User: The target is a WG repeat-containing protein from Bacteroidales.

Target sequence: MLGDMKKLRLYITALVLALAASFTAQAQVLRDANYNAIGRINGNGVVRDAEGHSIGSFDDDGTVRDKAGNVLGRIARLEIFDKDGERIGYINSDGNVRDGESHPMGAVNLSDGKVTDARHNTLGYARGIRVDWIACYYLFRFFDR

Starting minibinder sequence: SFLSEEEEKRVMRRILRALLRIARKRLRDLQEEVERARKGGASASQKELIAAIKKNIAFVKALIAIAKFLLRQV

A model of the two together, with the target as the first chain:
Amino acid sequence: MLGDMKKLRLYITALVLALAASFTAQAQVLRDANYNAIGRINGNGVVRDAEGHSIGSFDDDGTVRDKAGNVLGRIARLEIFDKDGERIGYINSDGNVRDGESHPMGAVNLSDGKVTDARHNTLGYARGIRVDWIACYYLFRFFDR
Amino acid sequence: SFLSEEEEKRVMRRILRALLRIARKRLRDLQEEVERARKGGASASQKELIAAIKKNIAFVKALIAIAKFLLRQV
């Protein structure tokens, strides 16, 4: 009786954890507007193209680099800076993104990972990735080409 | 305690029903995702994505079956 209730609690706890694992699967994948896999950003900040080649990184100190190690820019909190240290935009806590003059640039939908430009065109989808990294990829276009 | 067990079973049923709702929605979302991915290109990266989504679908289907079984036990 008490042992049966403990087993049921354990099974339900395991189901919760297992279901949560389903939501973290395929995290890190960058998708275009047609849902093609176009790249990946792993948890340590390495950015890869669709073929798995490194194209750059987000360093722990907020520096953004290309594959050769050249500085592309910097992230400080939710502010984005270019390679010359000029603020080129920022990200609001609701996922809206603005440029250095506070004009709308686009948005990251925090619930489904949909990324849109300022005219509401879909640029792509990214789930389970830091919102500042998503913005750098799709809106600030640090890794274009 | 008898009263504690009855109340605990009611909570467990509510949790299991909520898990089923979430898991069924997750399954539908994954099925839509695989459909979108199949309409994309045919790169090796896209094939890996499709395979990963299919594995996740099978995983969620198994979780739904387990949750339904546990709901019958409670």

Advisor: All structures here are computer models, and every effect on binding is predicted from them rather than measured.

User: The first trial makes M12W and F59Y in the binder. M12 packs against target M5, L8, R9 and I12, and F59 against target A18 and S22. What happens?

Advisor: The variant scores level with the starting design, which remains the template for further changes. Y59 adds a hydrogen bond to the backbone of target A18, but W12 loses target M5 and L8, and packing by binder E5 and I66 disappears. The gain and losses may cancel.

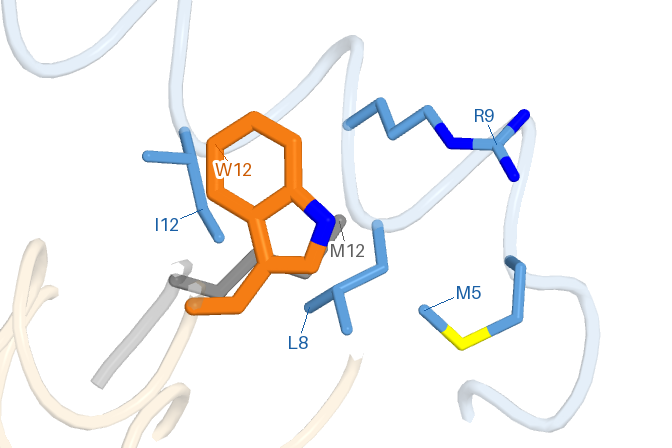
M12W is shown beside target M5, L8, R9 and I12, with the old side chain gray, the new one orange and target residues blue. Only one of the repeated predictions is pictured each time, with dashes for its possible hydrogen bonds; a bond that most other predictions lack is treated as absent in the text.

User: What about I22Q, E33K and L70S? I22 rests on target L19 and F23, and L70 on target Y11 and L15. E33 forms a salt bridge with target R31 and a hydrogen bond with target Y35.

Advisor: These changes are expected to reduce affinity greatly, and no reliable pose emerges. Two hydrophobic contacts turn polar while a positive charge replaces the partner of target R31, so any of the three could contribute.

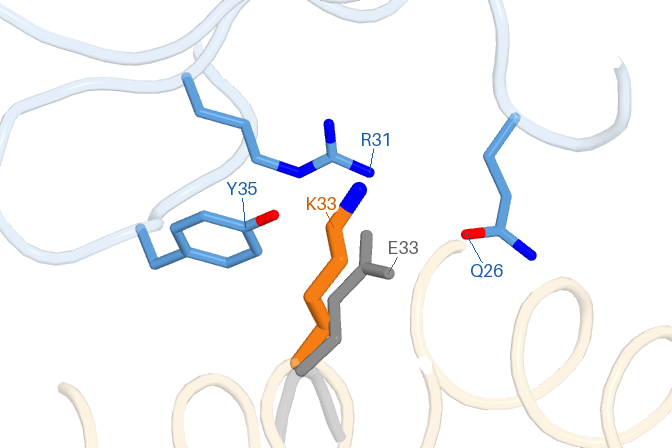
E33K is overlaid on the template's pose near target Q26, R31 and Y35.

User: Next come R26M, G41H and L70W. R26 hydrogen-bonds to target S22 and lies against target F23, the G41 backbone bonds to target N36, and L70 covers target Y11 and L15.

Advisor: The modelled interface deteriorates sharply. The binder cannot be placed with confidence, so lost hydrogen bonds at position 26 and crowding by the larger residues are only possible explanations.

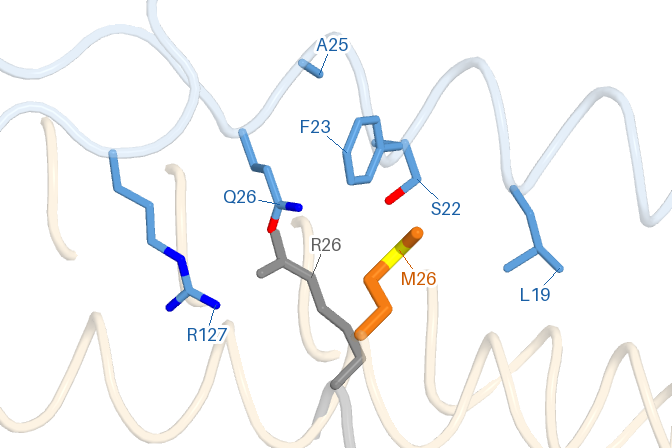
R26M appears with target S22, F23 and R127.

User: How do L30F, E33I and A52F fare? L30 grazes target S22 and Q26, A52 also brushes that Q26, and E33 pairs with target R31 and Y35.

Advisor: They score far below the template, without a trustworthy pose. Perhaps there is too little room for two new aromatic rings near target Q26.

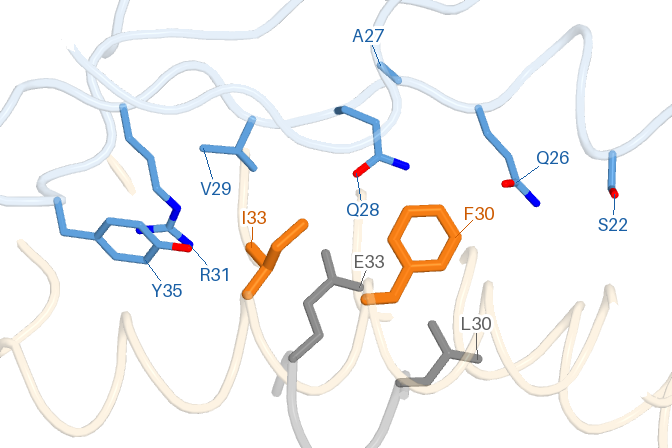
E33I and L30F are drawn with target S22, Q26, R31 and Y35.

User: And M12Q, E33R and I66K? M12 sits among target M5, L8, R9 and I12, E33 engages target R31 and Y35, and I66 meets target L15.

Advisor: This combination is expected to reduce affinity. Q12 keeps only target L8 and I12, while K66 still meets target L15. R33 hydrogen-bonds to target Q26, but loses the salt bridge and approaches target R127. That repulsion may hurt, as may placing a charged lysine against a leucine.

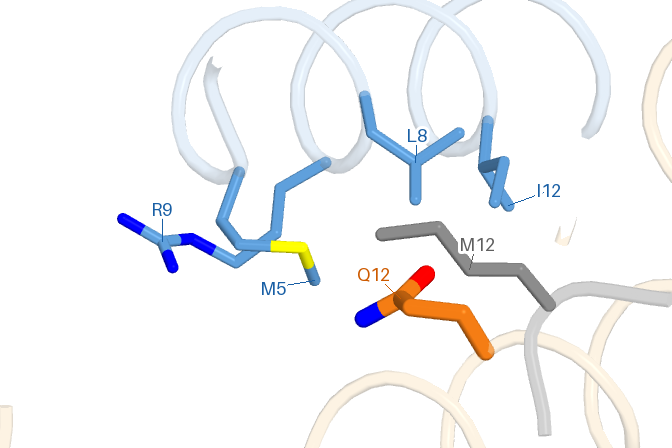
M12Q is shown among target M5, L8, R9 and I12.

User: What do L19M and Q46S do? Binder L19 packs against target L15 and V16, and Q46 against target N36.

Advisor: Predicted affinity is about the same. M19 additionally reaches target L19, but S46 hardly touches target N36, and binder R26 and N56 each lose a hydrogen bond to target S22. Extra packing may offset those losses.

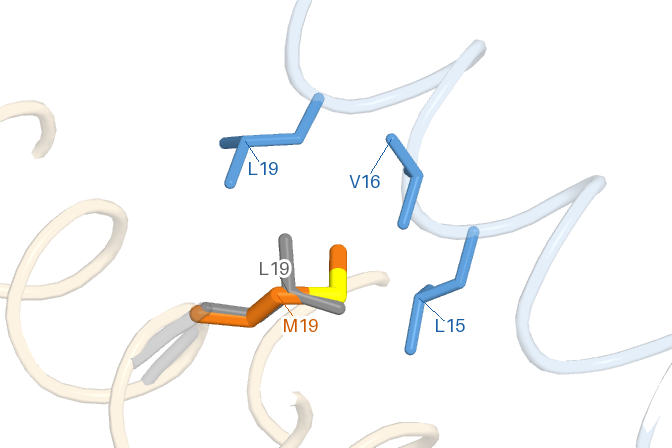
L19M is drawn with target L15, V16 and L19, the old binder overlaid on the new pose.

User: Consider E8W and E33Y. E8 touches target M5 and forms a salt bridge with target R9, while E33 bonds to target R31 and Y35.

Advisor: The modelled interface neither improves nor deteriorates, although the pose changes. W8 lies against target R9 and I12 and hydrogen-bonds to target T13, and Y33 finds target Y125. These aromatic contacts seem to compensate for the lost salt bridges.

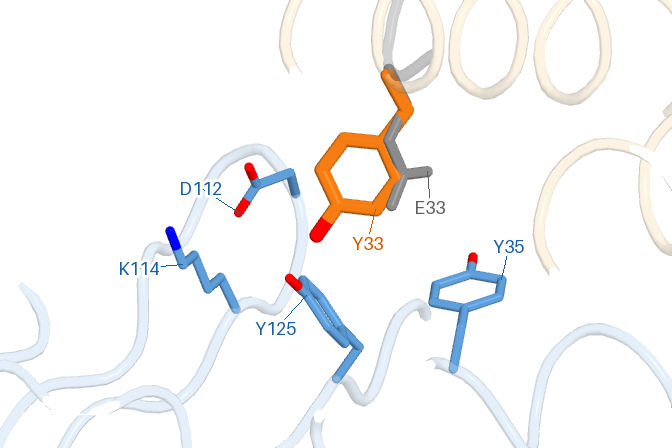
E33Y appears with target Y35, D112, K114 and Y125, the old binder overlaid on the new pose.

User: What follows from M12Q, I53L and V74L? M12 contacts target M5, L8, R9 and I12, I53 skims target Q26, and V74 rests on target L8.

Advisor: The result scores on a par with the template. Q12 again keeps only target L8 and I12, and L74 stays on that L8. L53 settles against target Q26 and binder I15 against target I12, which may make up for the missing methionine.

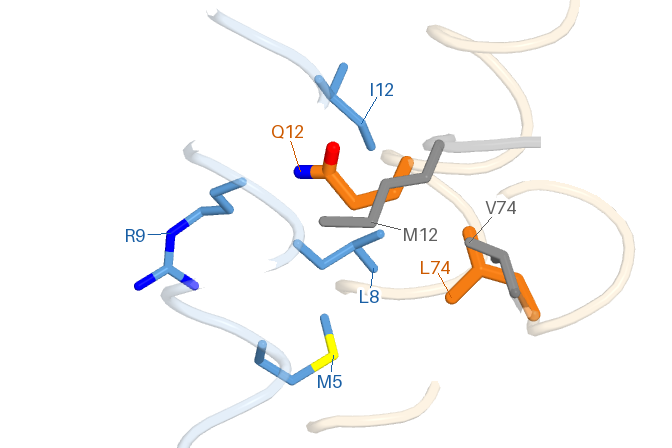
M12Q and V74L are shown with target M5, L8, R9 and I12.

User: How about E33D, I53Y and A67W? E33 bonds to target R31 and Y35, while I53 and A67 only brush target Q26 and L15, respectively.

Advisor: Together they are expected to reduce affinity substantially. With no dependable pose, contacts cannot explain why, though the bulky tyrosine and tryptophan may not fit.

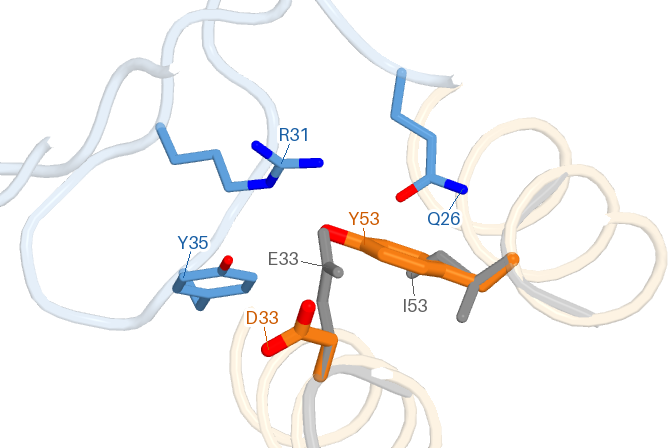
E33D and I53Y are overlaid on the template's pose near target Q26, R31 and Y35.

User: Now take E5R, I15T and G41Q. E5 leans on target M5, I15 grazes target I12, and the G41 backbone hydrogen-bonds to target N36.

Advisor: Little changes in expected affinity. R5 and T15 make only glancing contacts, and binder V74 leaves target L8, suggesting that the binder's ends contribute little. Q41 keeps the backbone bond, which needs no particular side chain.

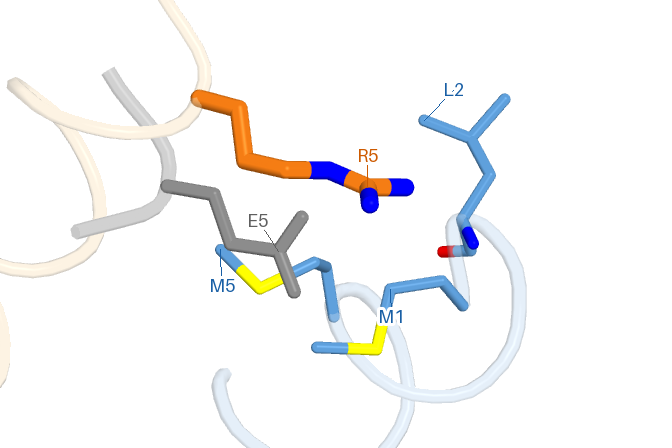
E5R is drawn beside target M1, L2 and M5.

User: What of L19F and E33I? Binder L19 sits on target L15 and V16, and E33 pairs with target R31 and Y35.

Advisor: The modelled interface holds steady. F19 extends its packing to target L19, while I33 has no lasting contact and binder R36 leaves target Y35. The salt bridge to target R31 thus looks dispensable, or the phenylalanine compensates for it.

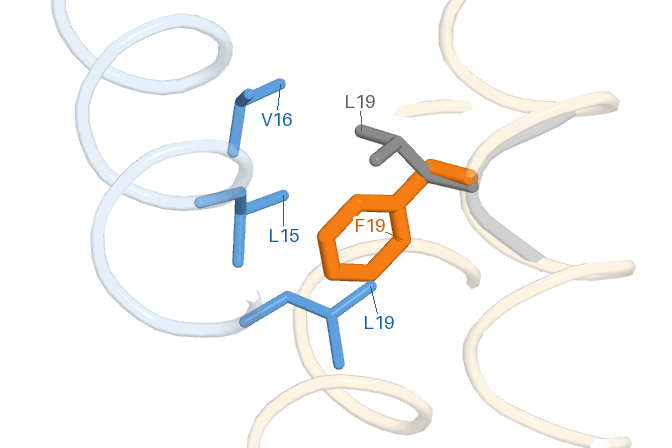
L19F appears with target L15, V16 and L19, the old binder overlaid on the new pose.

User: Another trial pairs E5D with R26P. E5 touches target M5, and R26 hydrogen-bonds to target S22 and packs against target F23.

Advisor: It scores below the template. D5 only grazes target M5, and P26 keeps target F23 without the hydrogen bonds. Binder I22 also loses its packing, and binder N56 a bond to target S22. Proline lacks a backbone NH and probably distorts the first helix, though its effect is not isolated.

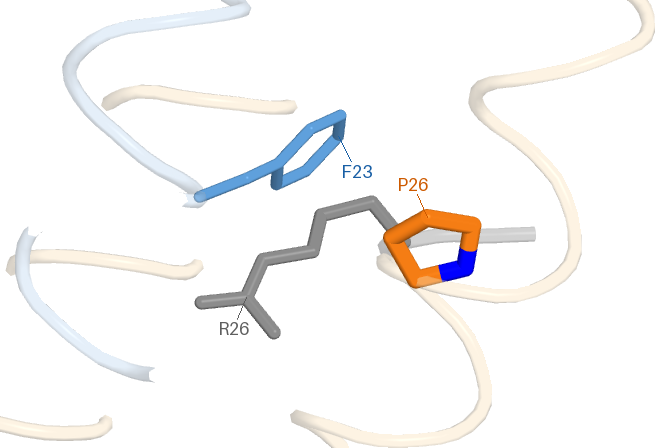
R26P is shown by target F23, the old binder overlaid on the new pose.

User: And R36I with L49W? R36 lies against target Y35, and L49 against target R31.

Advisor: Affinity is expected to stay much the same. I36 retains target Y35, W49 shifts to target V29 and R40, and binder E33 stops packing against target Y35. This looks like an even exchange of contacts.

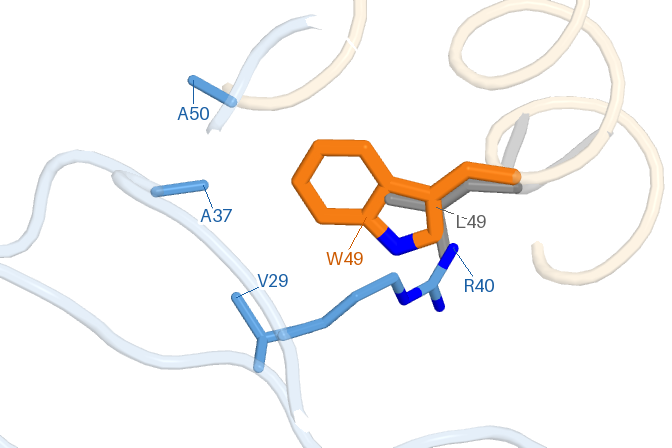
L49W is drawn with target V29, A37, R40 and A50, the old binder overlaid on the new pose.

User: What happens with L19A, R26Q and E33A? Binder L19 meets target L15 and V16, R26 meets target S22 and F23 close to target R127, and E33 bonds to target R31 and Y35.

Advisor: The variant and template score alike. A19 gives up most of its packing, but Q26 keeps target F23 and the backbone bond to target S22, and A33 still touches target Y35. Binder D29 gains a salt bridge with target R127, which may help balance the losses.

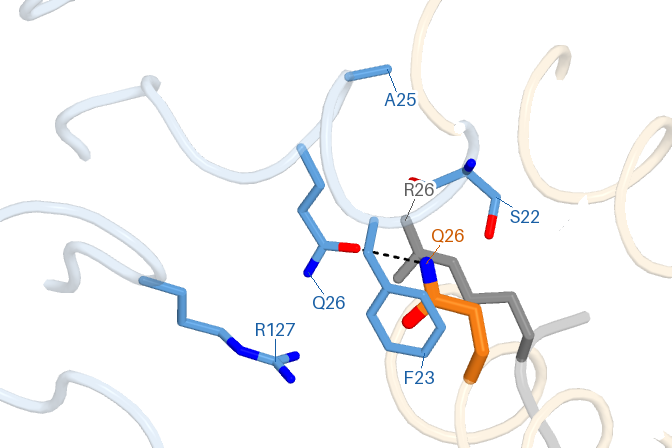
R26Q appears with target S22, F23 and R127.

User: Next are E33D, Q46L and I50V. E33 bonds to target R31 and Y35, Q46 rests on target N36, and I50 has no consistent target contact.

Advisor: The modelled interface improves greatly, and this design becomes the template. D33 keeps the hydrogen bond to target Y35 and now forms a salt bridge with target R127, as does binder D29. L46 packs against target Y35, while V50 still makes no steady contact. Pairing the arginine with acids and covering the tyrosine with leucine plausibly explains the gain. No single change can take the credit, especially as E33D also appears in a variant that scores far lower.

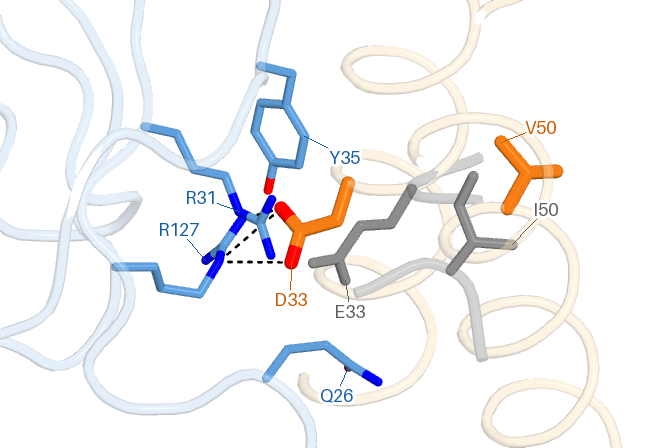
E33D and I50V are shown with target Q26, R31, Y35 and R127.

User: On that template, what do E32Q and V74L do? E32 forms a salt bridge with target R127 and lies near target D112, and V74 touches target L8.

Advisor: They are expected to enhance affinity, and both are carried forward. Q32 hydrogen-bonds to target R127, while L74 only skims target L8. Binder I15 and D33 gain packing on target I12 and Y35, respectively. The neutral amide probably relieves repulsion from target D112 while still engaging the arginine, although neither change is tested alone.

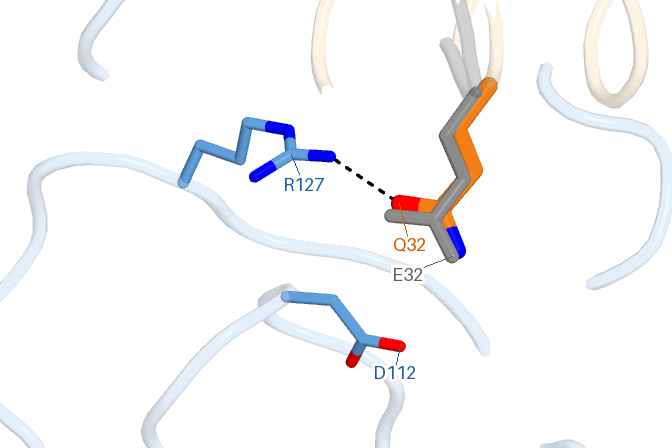
E32Q is drawn with target D112 and R127.

User: Which design is best overall?

Advisor: The one carrying E32Q, E33D, Q46L, I50V and V74L, which scores far above the start and has a confidently predicted interface.

Its sequence is: SFLSEEEEKRVMRRILRALLRIARKRLRDLQQDVERARKGGASASLKELVAAIKKNIAFVKALIAIAKFLLRQL

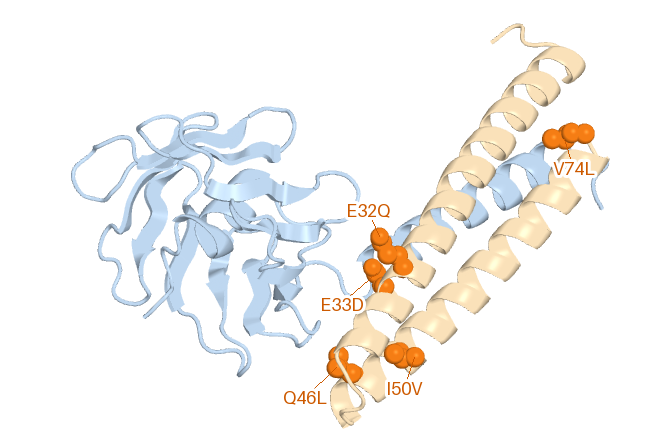
The final complex shows the target in pale blue, the binder in pale orange and side chains differing from the start as orange spheres.

User: What does this target want from a binder?

Advisor: The predictions favor a hydrophobic face along the target helix from M5 to F23, supplied by binder M12, I15, L16, L19, I22, A23, F59, L63, I66 and L70. Binder position 19 appears tolerant of side chains from alanine to phenylalanine. Beside this face, binder R26 and N56 provide hydrogen bonds to target S22.

They also favor acids at binder positions 29 and 33 for target R127, a neutral amide at 32 near target D112, and packing around target Y35 from binder R36, A37, L46 and L49. Binder R36 also forms a salt bridge with target D112.

The cautions are less certain because every trial combines changes. The predictions disfavor proline within the first helix, positive charge at binder position 33, polar replacements at 22, 66 and 70, and large aromatics at 30, 52, 53, 67 and 70.